# Designing a minibinder against a DUF2283 protein

Our target is a DUF2283 domain-containing protein from Mycobacteriaceae.

Target sequence: MTRARIEVDHSARAAYIDLGTESRGVASTVEVSPTINVDLDEFGMAVGVELLSLSLRSLPLADLWAKCHFRDEHAALIEENLPAILELLAGGQVSSATQGETSSVGGFQLA

Starting binder: SEAFRELLEAARTLPLGEFQIAADRYRRRFARENGLSREEYREFRAENVDRLERLYERIRAAQ

The two are predicted to dock like this:
């Protein structure tokens, strides 16, 4: 069973929400804002969200829902986990550019 | 590497925030054109983000 999860990479200063769809690959990408991209499958359904900044203090959920087609359960998962997602990003902000740290990547399952 | 040279030339005039946006688009295009897996793209980004910001600082300081 494939489950939605978020991974943050402090070295890349980015995070990715994988919606766990067993994606057949990314067919296209929509730039919702300069720091937020949504990857879409061949049917135009969201399969992942790329966050290009760990300094985000909110996610523009209304814009995400308006600009991209998310399955209802995926939208709900993001909304339900939003506080934890933002906390994960904020933890990454205190990370220095220290290479060789054992935990430059973190994350959790959304459900 | 035409896109890479154009990015570095843009560094001469772009503020950091706009350069970072341009660099993000360059990295995504590079990953797509070279068929990088999501893991390969993440690793490329982890090295490239710091490298390009150091280059940006050097280019701006040289003016």
């Amino acid at each position: 069973m494939t489950r939605a999860r978020i991974e943050v990479d402090h070295s890349a200063r980015a995070a990715y929400i994988d919606l766990g769809t067993e994606s057949r690959g990314v067919a296209s990408t929509v730039e919702v804002s300069p720091t937020i991209n949504v990857d879409l499958d061949e049917f135009g359904m969201a399969v992942g969200v790329e966050l290009l900044s760990l300094s985000l203090r909110s996610l523009p959920l209304a814009d995400l829902w308006a600009k991209c087609h998310f399955r209802d359960e995926h939208a709900a998962l993001i909304e339900e986990n939003l506080p934890a997602i933002l906390e994960l990003l904020a933890g990454g902000q205190v990370s220095s550019a220290t290479q060789g740290e054992t935990s430059s990547v973190g994350g959790f399952q959304l459900a | 590497s035409e896109a890479f040279r154009e990015l570095l030339e843009a560094a001469r005039t772009l503020p950091l925030g706009e350069f970072q946006i341009a660099a993000d688009r360059y990295r995504r295009r590079f990953a797509r054109e070279n068929g990088l897996s999501r893991e390969e793209y993440r690793e490329f980004r982890a090295e490239n983000v710091d490298r390009l910001e150091r280059l940006y600082e050097r280019i701006r300081a040289a003016q």

Every structure and change in binding we discuss is a computed prediction, not a measurement.

## Round 1

We begin with serine in place of the binder's Arg25, leucine in place of Arg45 and glutamine in place of Val49. In silico, this falls far short of the parent, our best design so far and the one we keep until another beats it.

In the parent, Arg25 on helix 2 forms a salt bridge with the target's Glu31. On helix 3, Arg45 hydrogen-bonds to the backbone of target Ala12, while Val49 grazes target Ala12 and Arg13. Serine and leucine cannot reproduce those polar interactions, a plausible cost, though the variant has no reliable pose to inspect.

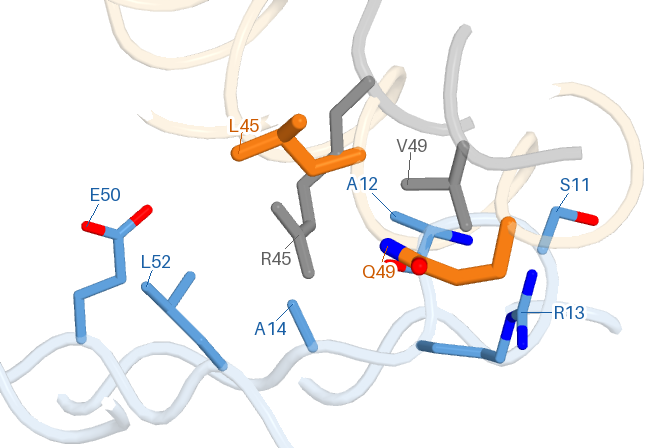
Leu45 and Gln49 overlaid on the parent's pose near target Ala12, Arg13 and Ala14, with old side chains gray, new ones orange and target residues blue. The close-ups each come from a single predicted structure, whose polar contacts are dashed; only those that persist from model to model count as bonds in the text.

## Round 2

With methionine in place of Gln20, the binder underperforms badly in silico. This helix 2 glutamine has no persistent contact with the target, and the variant cannot be docked with confidence. The contacts offer no explanation.

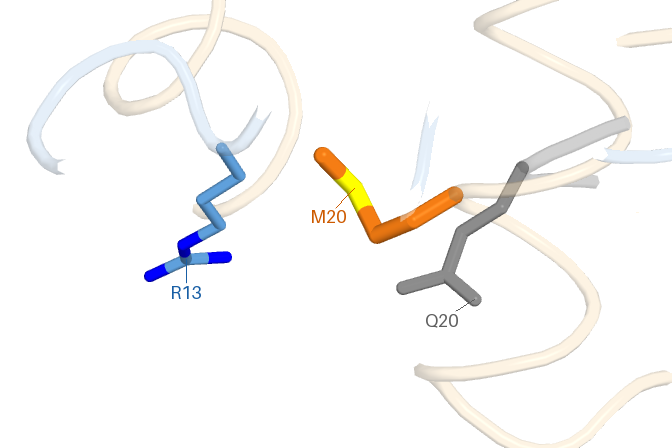
Methionine in place of Gln20, with target Arg13.

## Round 3

Glutamate in place of the binder's Arg45 underperforms by a wide margin in silico. The arginine rests on target Ala12 and Ala14 and donates a hydrogen bond to the backbone. Glutamate is shorter and, when charged, cannot donate that bond, which may be why no dependable pose emerges.

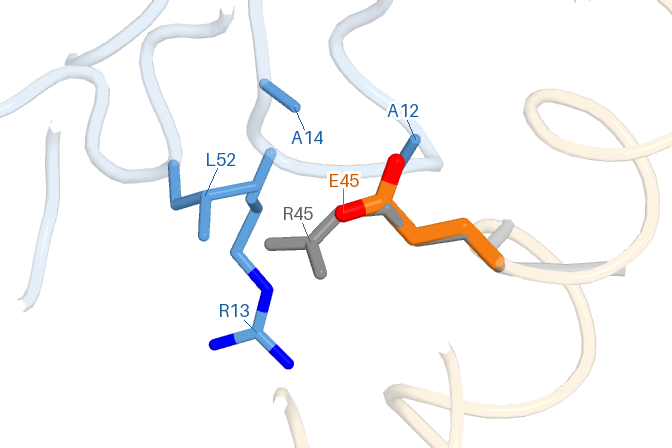
Glu45 overlaid on the parent's pose beside target Ala12, Ala14 and Leu52.

## Round 4

Next comes tyrosine in place of Glu53, which heavily underperforms in silico. The binder's glutamate, on helix 3, pairs with the target's Arg13. The variant's placement is uncertain, but a neutral ring gives up that attraction, suggesting that the negative charge matters.

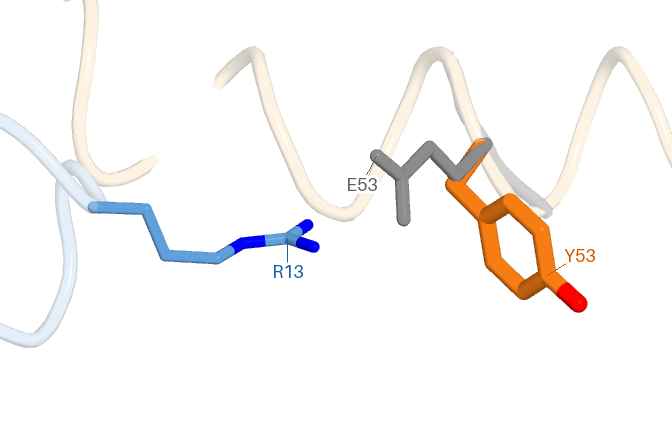
Tyr53 overlaid on the parent's pose beside target Arg13.

## Round 5

Glutamine in place of Arg28 leaves the binder underperforming severely in silico, with no convincing pose. From helix 2, the arginine hydrogen-bonds to target Thr29 and forms salt bridges with target Asp39 and Glu50. Glutamine can still make hydrogen bonds, but these acidic strands probably call for arginine's reach and charge.

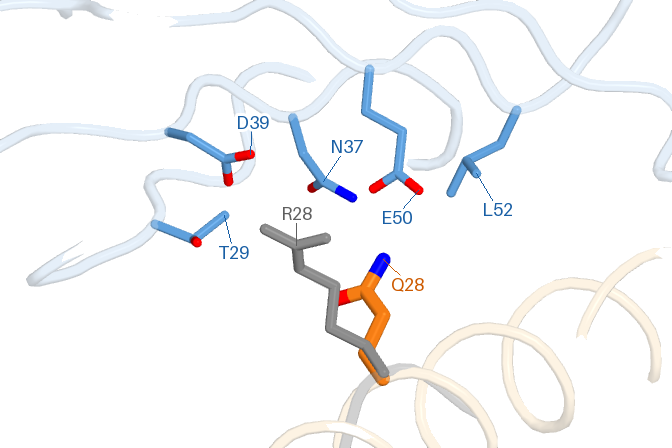
Gln28 overlaid on the parent's pose near target Thr29, Asp39 and Glu50.

## Round 6

Now we combine threonine in place of Arg28, aspartate in place of Val49 and tryptophan in place of Glu53. In silico, the combination greatly underperforms the parent. It removes the binder's charged partners for target Asp39 and Glu50 and one for target Arg13, and the new aspartate near Arg13 apparently cannot compensate. No trustworthy complex is available to confirm this.

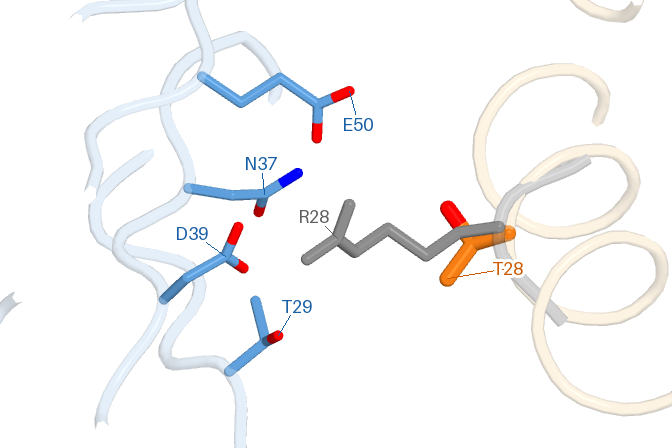
Thr28 overlaid on the parent's pose near target Thr29, Asp39 and Glu50.

## Round 7

Helix 3 receives serine in place of Tyr41, glutamine in place of Arg45, lysine in place of Ala46 and histidine in place of Glu53. The result underperforms sharply in silico.

The parent's Tyr41 hydrogen-bonds to target Glu50, which serine is probably too short to reach. Its Ala46 sits against target Ser11 and Ala12, where lysine may be crowded. With the Arg45 and Glu53 interactions also at stake and the pose unresolved, we cannot divide the blame.

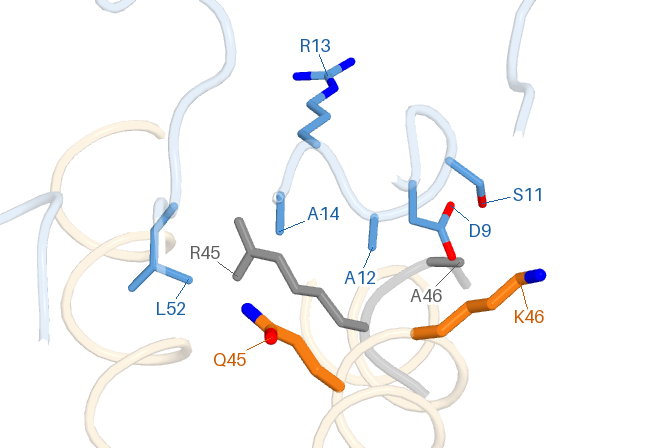
Gln45 and Lys46 beside target Ser11, Ala12 and Ala14.

## Round 8

Asparagine in place of Asp24, isoleucine in place of Arg27 and isoleucine in place of Val49 together far outperform the parent in silico. This design becomes the new parent.

The binder's Ile49 leans on target Arg13, which valine only brushed, perhaps because the extra carbon fills a small gap. Asn24 keeps aspartate's contact with target Leu52 while shedding a negative charge near an acidic surface. Position 27 makes no lasting contact before or after, and the binder's Arg42 gains a salt bridge to target Glu7. No single replacement can claim the credit.

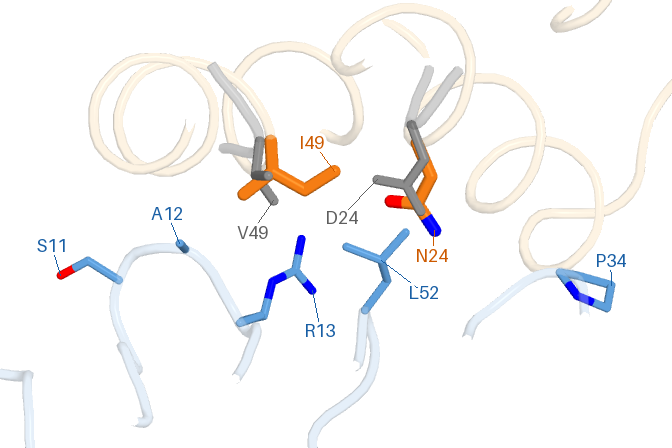
Ile49 and Asn24 with target Arg13, Pro34 and Leu52.

## Round 9

We try isoleucine in place of Asn24, arginine in place of Tyr41 and tyrosine in place of Ile49, and the design underperforms its new parent by a long way in silico.

The binder's Ile24 still touches target Leu52, and Tyr49 still lies against target Arg13. Arg41 now pairs with target Asp39 and Glu50, while the binder's Arg28 leaves them for target Glu31 and Asn37. Its Arg42 also loses target Glu7. Salt bridges are largely exchanged, so the contacts do not clearly explain the drop.

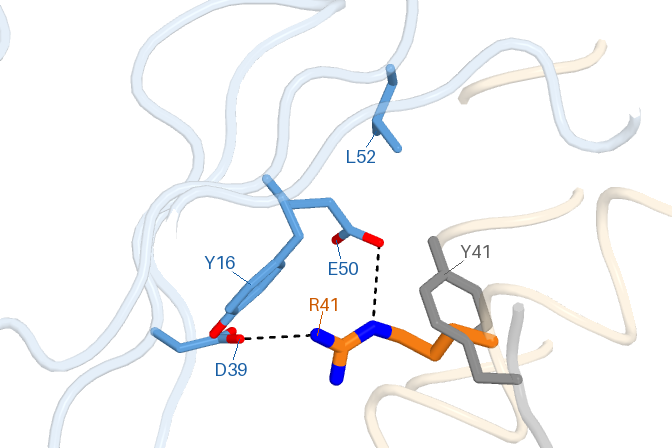
Arginine in place of Tyr41, with target Tyr16, Asp39 and Glu50.

## Round 10

Here the binder has leucine in place of Ile21, alanine in place of Arg28, methionine in place of Arg42 and tyrosine in place of Asp50. It greatly underperforms in silico.

Leu21 preserves the contact with target Pro34, but Ala28 no longer engages the target. Met42 trades salt bridges with target Glu7 and Asp9 for packing against target Ala14, and Tyr50 touches target Arg13 without aspartate's charge. The binder's Arg38 loses target Asp18 too. Nonpolar contact seems poor compensation on such a charged surface.

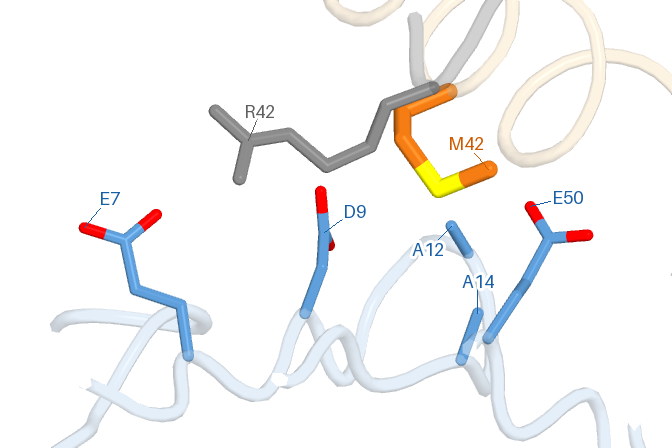
Methionine in place of Arg42, with target Glu7, Asp9 and Ala14.

## Round 11

Glutamate in place of Arg25, lysine in place of Arg28, glutamine in place of Arg42 and phenylalanine in place of Ala46 give a binder that underperforms severely in silico. Lacking a credible pose, we reason from the parent. Glu25 would face the like-charged target Glu31, Gln42 cannot form salt bridges, and Phe46 may crowd the target's Ser11–Ala12 loop. Lys28 retains its charge, but we cannot judge it separately.

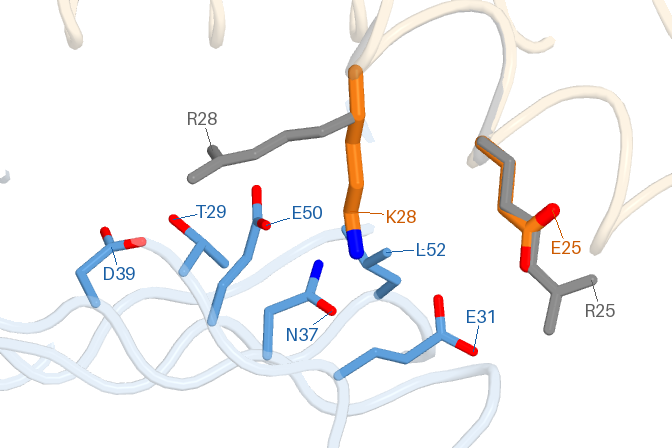
Lys28 and Glu25 overlaid on the parent's pose near target Glu31, Asp39 and Glu50.

## Round 12

With phenylalanine in place of Ile21, glutamine in place of Arg25 and glutamate in place of Arg38, we see the design underperform heavily in silico. On helix 3, the parent's Arg38 lies against target Tyr16 and pairs with target Asp18, so reversing its charge probably brings repulsion. The binder also gives up its Arg25 bridge to target Glu31 and adds bulk by target Pro34. The new binding mode is undetermined.

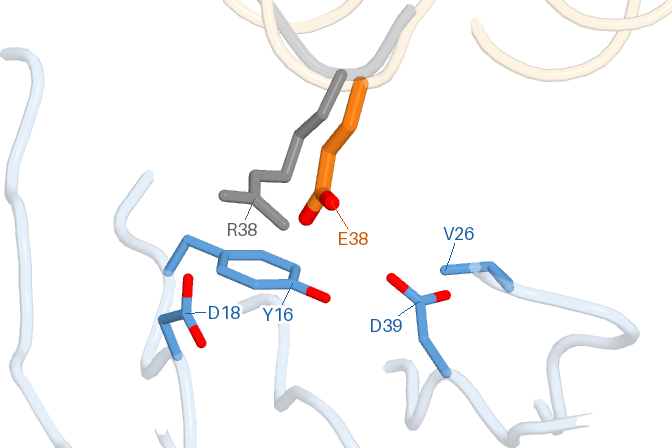
Glu38 overlaid on the parent's pose beside target Tyr16 and Asp18.

## Round 13

Tyrosine in place of Phe44 performs about level with the parent in silico, and we keep the parent. Neither ring on the binder's helix 3 makes sustained contact with the target, so the added hydroxyl presumably has little to influence.

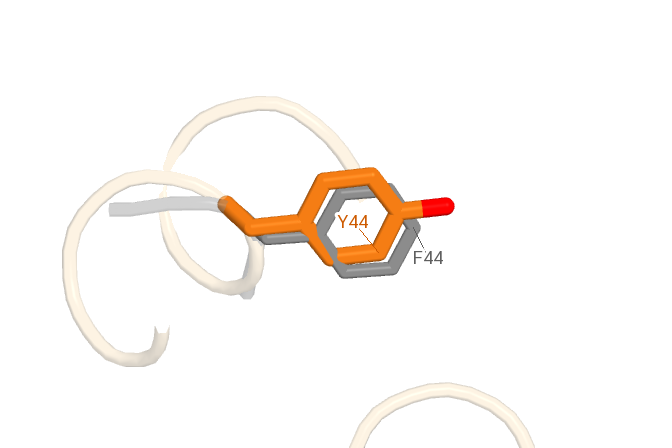
Tyrosine in place of Phe44, with no target residue close enough to draw.

## Round 14

Glutamine in place of Arg42, on its own, underperforms by a large margin in silico. The binder's arginine forms salt bridges with target Glu7 and Asp9, whereas glutamine merely skims target Ala12 and Tyr16. This isolated replacement is good evidence that a long, positive side chain suits the position.

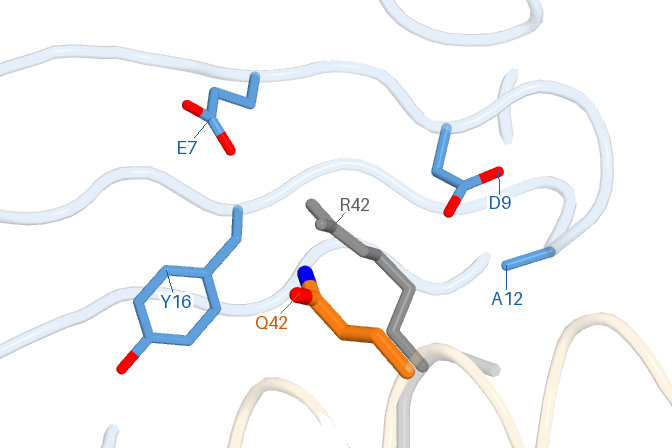
Glutamine in place of Arg42, with target Glu7, Asp9, Ala12 and Tyr16.

## Round 15

The next variant carries methionine in place of Arg38, glutamine in place of Arg45 and isoleucine in place of Ala46. In silico it underperforms badly and finds no clear pose. Methionine cannot pair with target Asp18, and glutamine may not reach the backbone of target Ala12 and Arg13 as the parent's Arg45 does. Branched isoleucine could also crowd that loop.

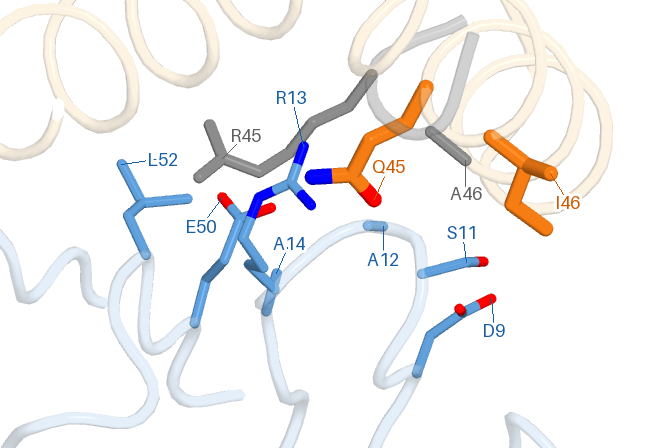
Gln45 and Ile46 beside target Ser11, Ala12 and Arg13.

## Round 16

Lysine in place of Arg25, threonine in place of Arg28, valine in place of Arg45 and phenylalanine in place of Ala46 together underperform sharply in silico. The binder's Lys25 might still pair with target Glu31. However, Thr28 lacks the charge for target Asp39 and Glu50, Val45 has no side-chain donor for the target backbone, and Phe46 adds bulk. The pose is too uncertain to test these explanations.

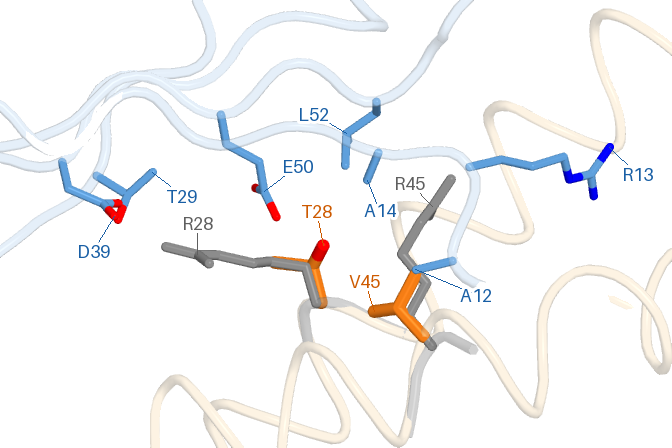
Val45 and Thr28 overlaid on the parent's pose near target Ala12, Asp39 and Glu50.

## Round 17

Isoleucine in place of Asn24, tyrosine in place of Arg38 and phenylalanine in place of Arg45 leave the binder greatly underperforming in silico, without a dependable placement. The new side chains could supply packing near target Leu52, Tyr16 and Ala12. They probably cannot make up for the arginines' salt bridge to target Asp18 and hydrogen bonds to the target backbone.

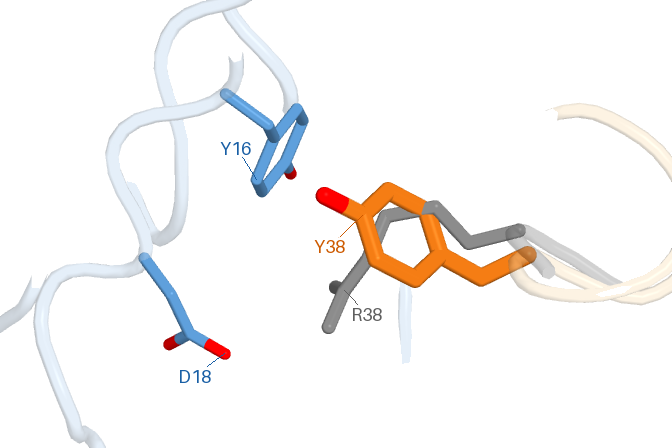
Tyr38 overlaid on the parent's pose beside target Tyr16 and Asp18.

## Round 18

We return to methionine in place of Gln20, now on the parent from round 8. It plainly outperforms that parent in silico and is carried forward.

Both side chains only graze target Arg13. Elsewhere, the binder's Arg45 gains contact with target Leu52, and its Arg42 loses target Glu7. These shifts do not readily explain the gain, but comparison with round 2 teaches us that a replacement's predicted effect can depend on the sequence around it.

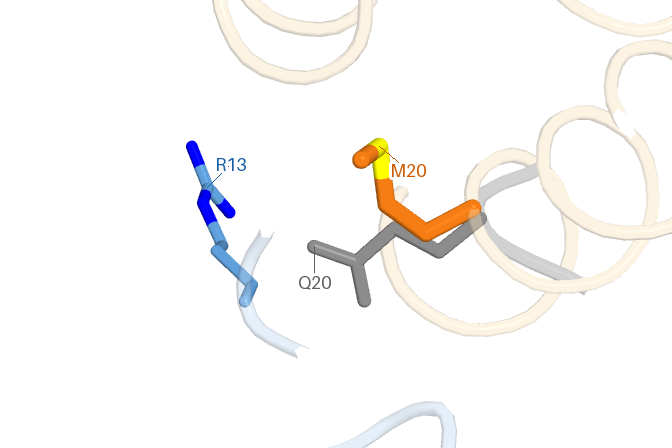
Methionine in place of Gln20, beside target Arg13.

## Round 19

Valine in place of Ala23, arginine in place of Tyr41, arginine in place of Glu43 and alanine in place of Arg54 clearly outperform the parent in silico, and we keep them all.

Among these binder positions, only 41 steadily contacts the target, exchanging a hydrogen bond to target Glu50 for salt bridges with target Asp39 and Glu50. The binder's Asn24 gains a hydrogen bond to the backbone of target Pro34, while its Arg45 lets go of target Arg13 and Ala14. Arginine at 41 looks well matched to the acids, but it also appeared in round 9 and is never tested alone, so its share is unknown.

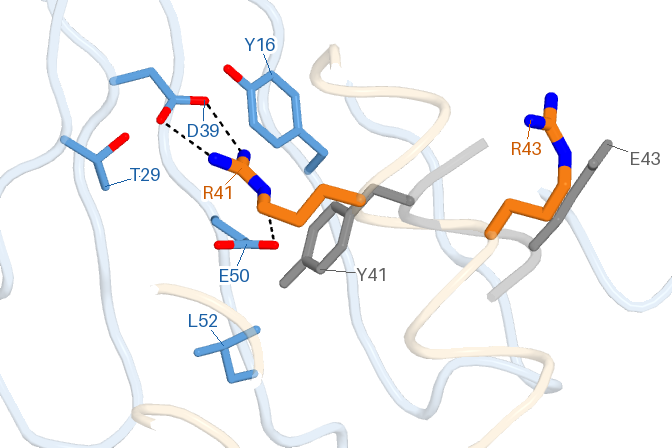
Arg41 and Arg43 with target Tyr16, Asp39 and Glu50.

## What this target wants

Our best design combines the replacements from rounds 8, 18 and 19. It far outperforms the starting binder in silico and has a confidently predicted interface.

Final binder: SEAFRELLEAARTLPLGEFMIAVNRYIRRFARENGLSREERRRFRAENIDRLEALYERIRAAQ

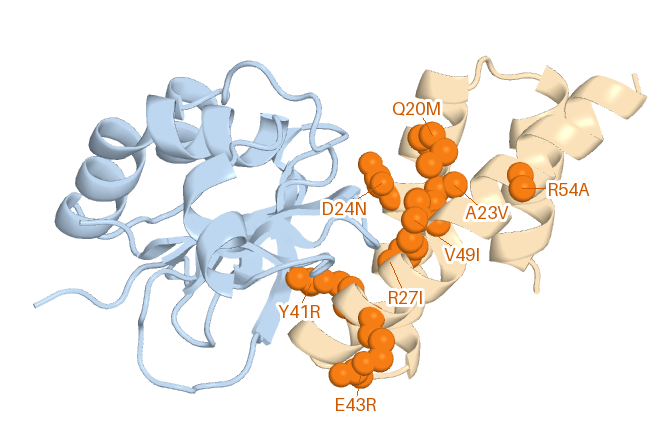
The final complex, with the target pale blue, the binder pale orange and side chains that differ from the start as orange spheres.

The predictions favor long, positive side chains facing the target's acidic strands. In the final model, the binder's Arg25 and Arg28 pair with target Glu31, Arg38 with target Asp18, Arg41 with target Asp39 and Glu50, and Arg42 with target Asp9. The binder's Arg45 hydrogen-bonds to the backbone of target Ala12 and Leu52. Single replacements support arginine most directly at 28, 42 and 45.

Target Arg13 calls for the opposite charge, supplied by the binder's Asp50 and Glu53, with Ile49 packed alongside. The models also favor the binder's Ile21 against target Pro34, a neutral, polar Asn24 between target Pro34 and Leu52, and a small Ala46 against the target's Ser11–Ala12 loop, although these preferences come from combined replacements.

The predictions argue against neutralizing or reversing the interface charges, trading them for hydrophobic bulk, or enlarging binder position 46. They favor keeping that charge pattern and judging each further replacement in the sequence that will carry it.